A tyrosine juts from one helix of this target, a winged helix-turn-helix transcriptional regulator from Gammaproteobacteria, and two helices of a 65-residue minibinder close around its ring. The structures and binding effects that follow are model predictions, and experiments might tell a different story.

Target: MTDSTLQTKNTASKAKSRVAPCFALSLRKANRVLTQFYDRDMSPHGIKITQFAILRAVYYLGEATNRSLQNVLVLDQTTLSRNLKPLLRDGYLETRPGRDKREKVLQLTAAGKQLFHAAAEDWQQTQSDLKALLGDELIAQLLTVGDAIVDLKDTSS

Starting binder: SEELRRRLREIAEFAREHGLSKEEFVAALLNGIPVELLDIDHEEMDELVREYVAAYEEWLRRRRQ

That tyrosine is Y60. Binder helix 2 meets it with V26 and L30, and helix 4 with D46, V49 and R50. Farther out, the binder's K22 and E23 reach target L61, S68 and V72, while its H42 lies against target A120, E121 and Q124. Each round mutates the incumbent, the best design so far, and is compared with it.

Round 1, E43F+M45F+V49Y, ranks lower. In helix 4, E43 only grazed target H117 and M45 target Y60, while V49 rested against the tyrosine. The variant cannot be placed reliably, so its contacts are unknown, but adding so many rings may crowd this face.

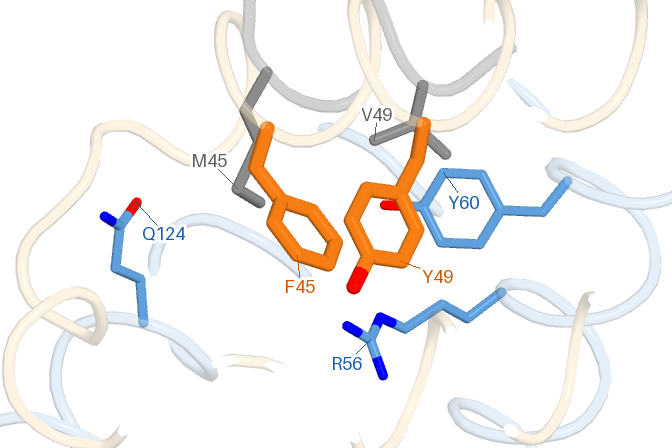
V49Y and M45F near target R56, Y60 and Q124, with old side chains gray, new ones orange and target residues blue. Throughout, dashed lines are the polar contacts of just the one model drawn; the text goes by what most predictions agree on, which may be fewer bonds.

In round 2, E23N+V49I scores below the incumbent, again without a dependable binding mode. Asparagine shortens and neutralizes the side chain that reached target S68 and V72, and isoleucine adds bulk against Y60. Either could be responsible.

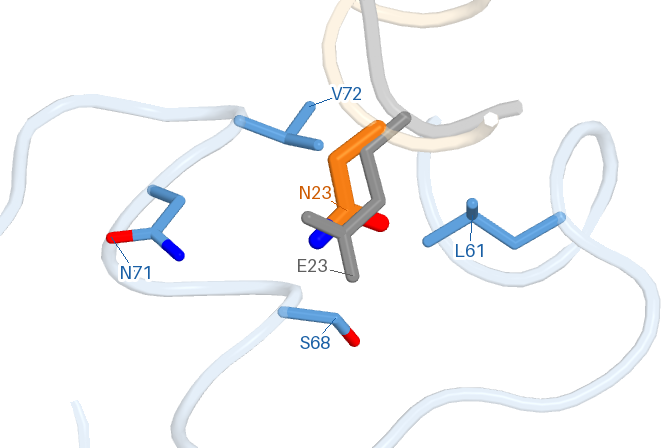
E23N with target L61, S68, N71 and V72.

K22V+V53F, in round 3, ranks far lower, and its placement is uncertain. K22 lay along target L61 and hydrogen-bonded to its backbone, a bond valine's side chain cannot make. Phenylalanine meanwhile puts a large ring where V53 just brushed Y60.

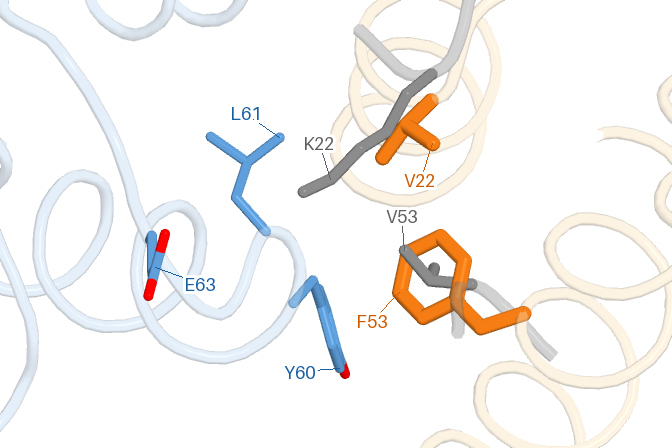
K22V and V53F with target Y60, L61 and E63.

Round 4 brings E36Q+V53A, which is predicted to destabilize the complex greatly and leaves no trustworthy arrangement. E36, in helix 3, hardly met target K131, and V53 hardly met Y60. Such faint contacts explain little, though the loss of a charge near the lysine or of hydrophobic bulk may matter.

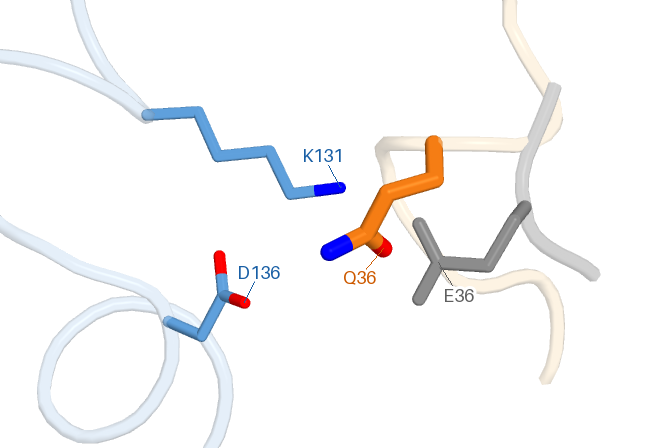
E36Q beside target K131 and D136, with the variant laid onto the earlier design's pose.

D41P+V53I ranks higher in round 5 and becomes the incumbent. Isoleucine, one carbon larger than valine, now sits properly against target Y60. Position 41 has no lasting target contact before or after, but proline may stiffen its loop, so the credit cannot be assigned. Elsewhere, binder V35 gains target D136 and A140, and D39 gains K131, while D46 leaves F116 and R50 loses its bond to the Y59 backbone.

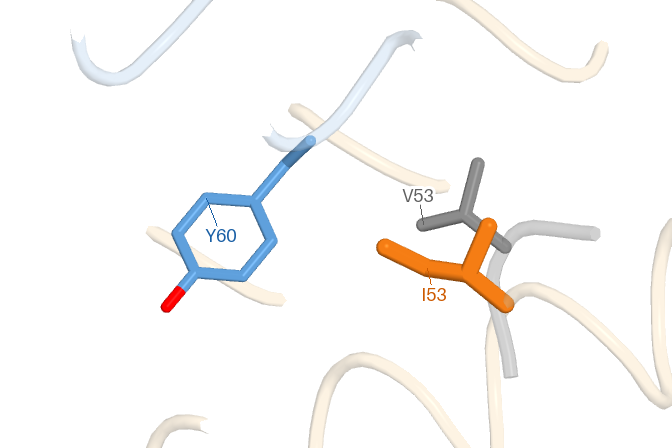
V53I beside target Y60.

Round 6, V49Y+R50K+I53A, scores far below the new incumbent and yields no reliable complex. All these positions touched target Y60, and R50 also hydrogen-bonded to Y59. Enlarging one side chain, trimming another and giving up arginine's broad guanidinium group probably spoils the fit around these rings.

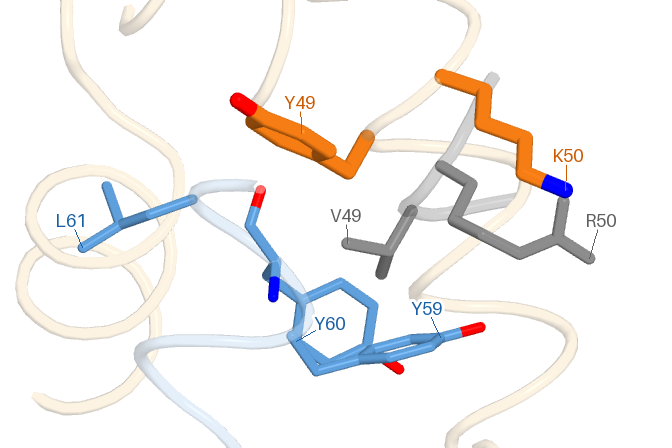
R50K and V49Y with target Y59, Y60 and L61, the variant laid onto the earlier design's pose.

In round 7, L38V+V49M is predicted to stabilize the complex, and both mutations are kept. Position 38, in helix 3, trades a backbone hydrogen bond to target Q124 for packing against Q127. M49 stays on Y60, where a flexible, sulfur-bearing chain may follow the aromatic face better than valine. The gain comes even though the V35, D39 and R50 contacts with target A140, K131 and Y60, respectively, drop away.

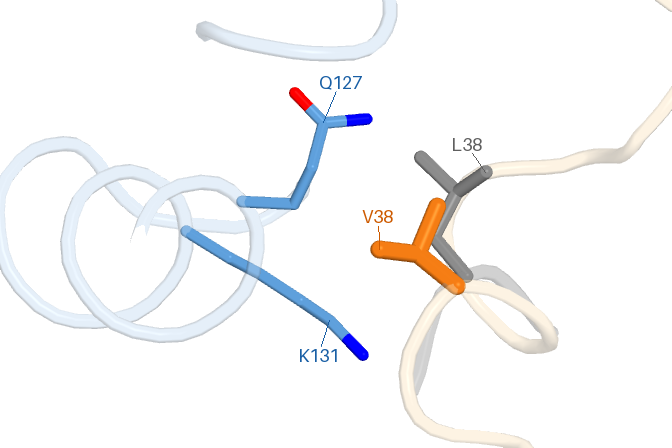
L38V with target Q127 and K131.

L30Y+E36D ranks much lower in round 8. L30 lay against target R56 and Y60; the tyrosine keeps R56, reaches A57 and V72 and hydrogen-bonds to the A57 backbone, but is off Y60. Binder V26 also loses Y60, suggesting that the larger ring displaces helix 2. D36 remains marginal near target K131 and D136, while V38 shifts from Q127 to K131 and V35 loses a backbone bond to K131. Here a new hydrogen bond does not make a better design.

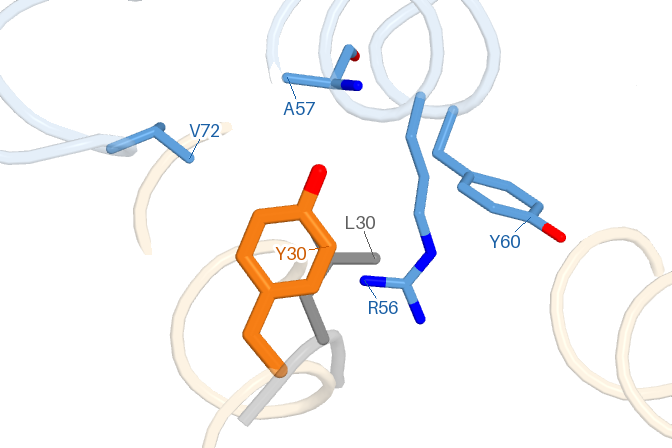
L30Y among target R56, A57, Y60 and V72.

Round 9, K22P+E23Q+I53Y, falls far below the incumbent, with no convincing placement. Proline cannot supply lysine's bond to target L61 and may distort helix 2. Glutamine removes the charge from E23, which by now also hydrogen-bonds to target N71, and tyrosine may be too large for isoleucine's place beside Y60.

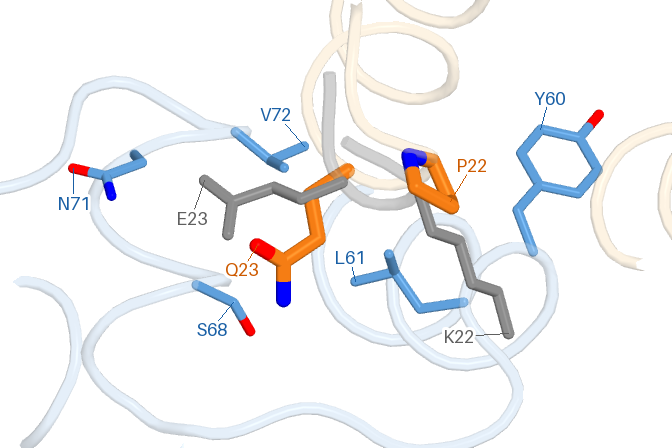
E23Q and K22P with target Y60, L61, S68, N71 and V72.

With K22E+L30E+D46E, round 10 is predicted to destabilize the complex severely, and the binding mode is unresolved. Glutamate cannot donate to the target's L61 backbone as lysine does, and at position 30 it puts a charge where leucine met R56 and Y60. D46 hydrogen-bonded to both Y59 and Y60, a geometry that an extra methylene could upset.

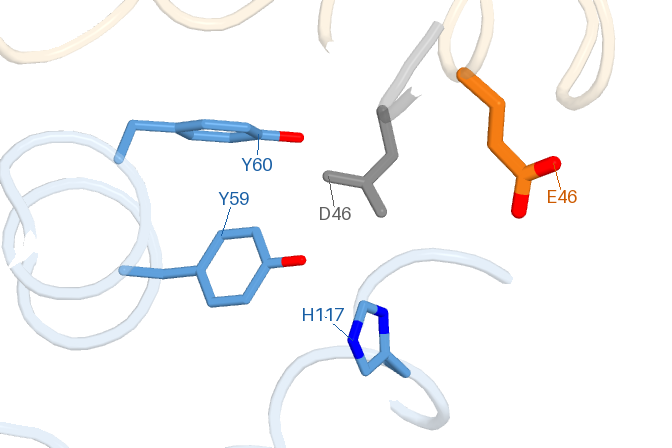
D46E near target Y59, Y60 and H117, with the variant laid onto the earlier design's pose.

L30Q+H42R, in round 11, also ranks far lower and cannot be positioned with confidence. Glutamine makes the hydrophobic contact at position 30 polar. H42 nestled against target F116 and A120 and hydrogen-bonded to H117, a niche that may suit a compact ring better than a long, charged arginine.

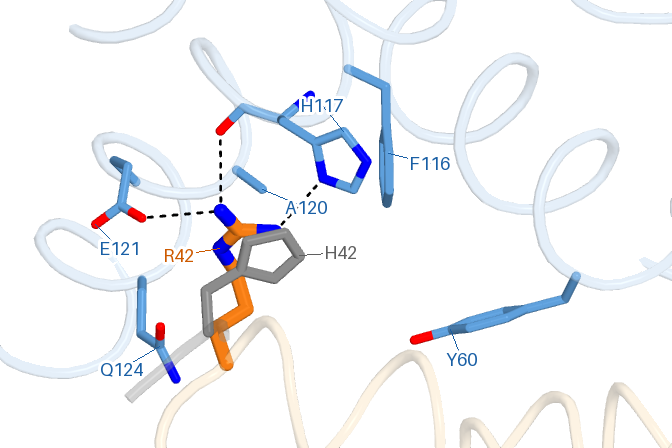
H42R with target F116, H117, A120, E121 and Q124.

Round 12 tries L30K+I53Y and scores far below the incumbent, giving no firm pose. Both mutations replace aliphatic neighbors of target Y60, and lysine would also bring a positive charge toward R56.

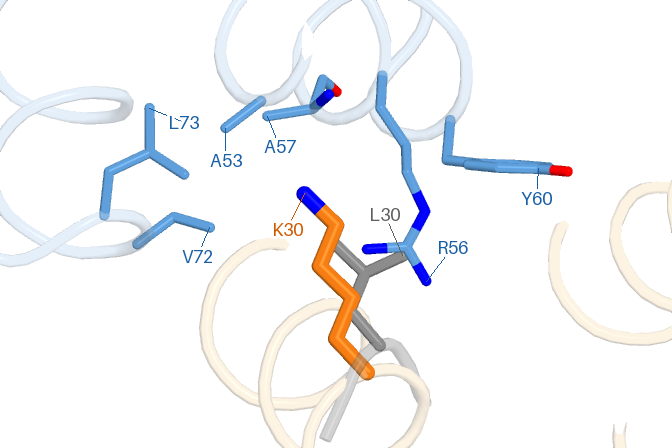
L30K near target R56, A57, Y60 and V72, with the variant laid onto the earlier design's pose.

In round 13, L30I+M49F ranks about level, and the incumbent stays. I30 keeps target R56 but not Y60, while F49 takes over methionine's contact with that tyrosine. Unless opposing effects cancel, both positions tolerate some hydrophobic substitution. A ring can evidently fit at 49, so size alone is unlikely to explain the V49Y variants.

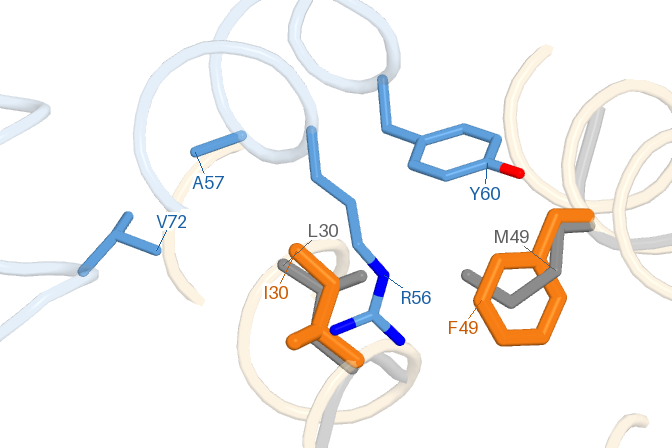
L30I and M49F with target R56, A57, Y60 and V72.

E23K+D46G ranks far lower in round 14, and no dependable complex emerges. Lysine reverses the charge facing target S68, N71 and V72. Glycine removes the carboxylate that bonded to Y59 and Y60 and may also loosen helix 4.

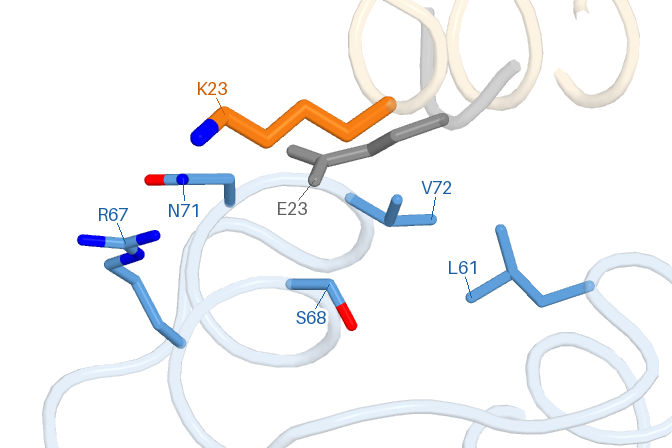
E23K with target R67, S68, N71 and V72.

Round 15, V35A+E36P+I40V, scores above the incumbent and replaces it. V35 touched target K131, D136 and I139, with a backbone hydrogen bond to K131; alanine keeps only I139. P36, like the glutamate before it, merely skims K131, and loop position 40 loses its backbone bond to Q124. These thinner contacts do not explain the gain. Perhaps proline and the smaller side chains help helix 3 and its loop settle.

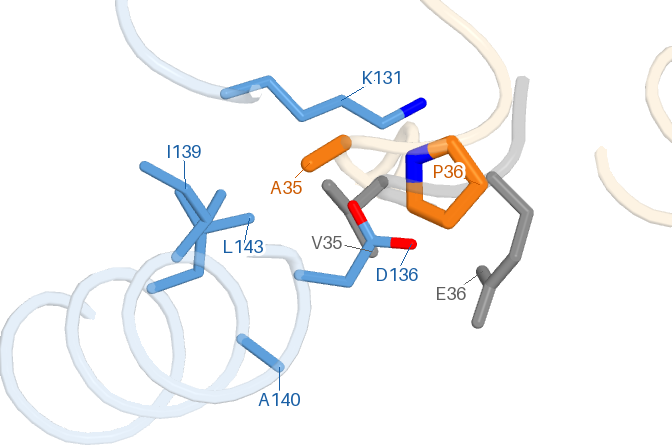
V35A and E36P with target K131, D136, I139, A140 and L143.

In round 16, K22A+D46M is predicted to destabilize the complex strongly. A22 no longer holds target L61. M46 lies against Y59, F116 and H117 but forfeits aspartate's hydrogen bonds to Y59 and Y60. Binder H42 also loses its bond to H117, D39 its salt bridge with K131, and A35 its contact with I139. The added hydrophobic packing apparently cannot replace the polar anchors.

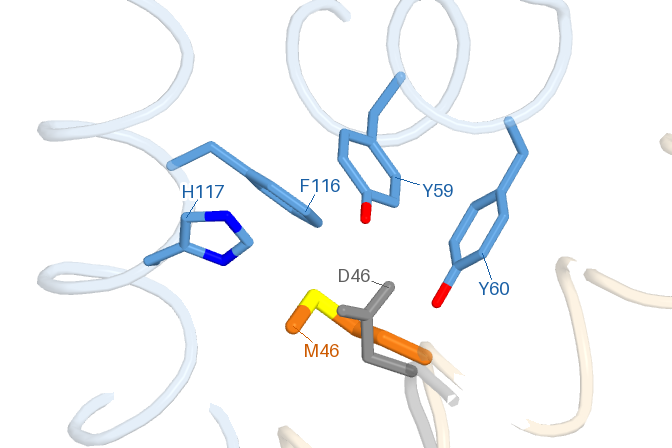
D46M among target Y59, Y60, F116 and H117.

A27S+A35G leaves the ranking essentially unchanged in round 17 and is not adopted. Serine meets target V72 as alanine did. Glycine gives up I139, and the V38 contact with Q127 and the D39 salt bridge with K131 disappear too, suggesting that these helix 3 contacts contribute little.

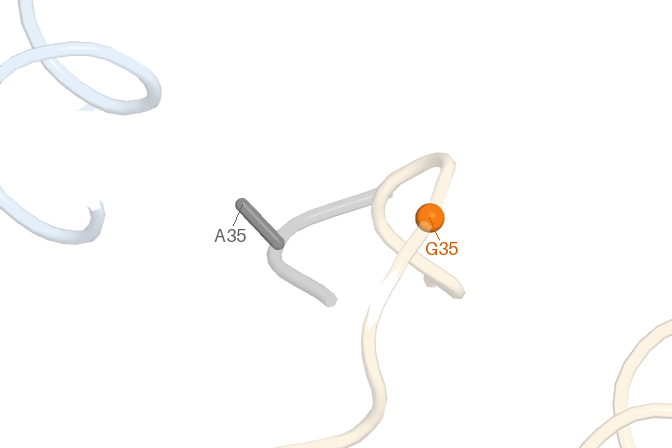
A35G, with the old binder laid onto the new pose and no target residue close enough to be drawn.

The best design overall is that of round 15, carrying V35A+E36P+L38V+I40V+D41P+V49M+V53I. It ranks far higher than the start, and its interface is predicted with confidence.

Final binder: SEELRRRLREIAEFAREHGLSKEEFVAALLNGIPAPLVDVPHEEMDELMREYIAAYEEWLRRRRQ

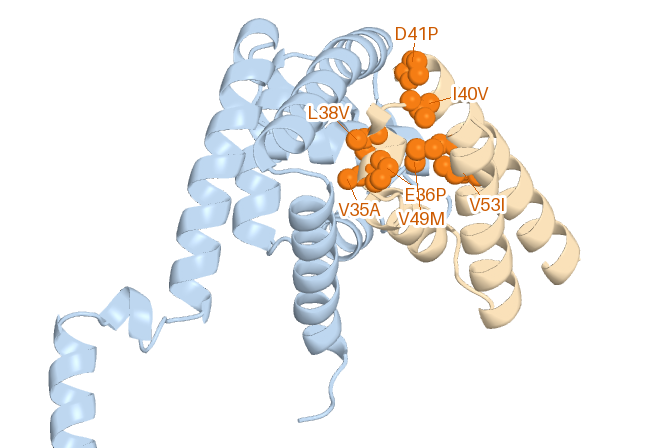
The whole final complex, with the target pale blue, the binder pale orange and side chains that differ from the start as orange spheres.

The predictions favor a binder that surrounds target Y60 with hydrophobic side chains: valine at binder position 26, methionine or perhaps phenylalanine at 49, and isoleucine at 53. Position 30 suits leucine or isoleucine against target R56, with leucine also reaching A57. Around this core they favor specific polar partners: K22 for the target's L61 backbone, E23 for N71, H42 for H117, D46 for Y59 and Y60, and R50 for Y59. Helix 3, facing target Q127, K131 and I139, seems more forgiving, and the best design has small side chains and prolines in and just after it.

The predictions disfavor polar, charged or bulky residues at 30, alanine or an aromatic ring at 53, tyrosine at 49, and replacement of the polar partners. Because every mutation was tested alongside others, these preferences are inferences, best supported where different combinations point the same way.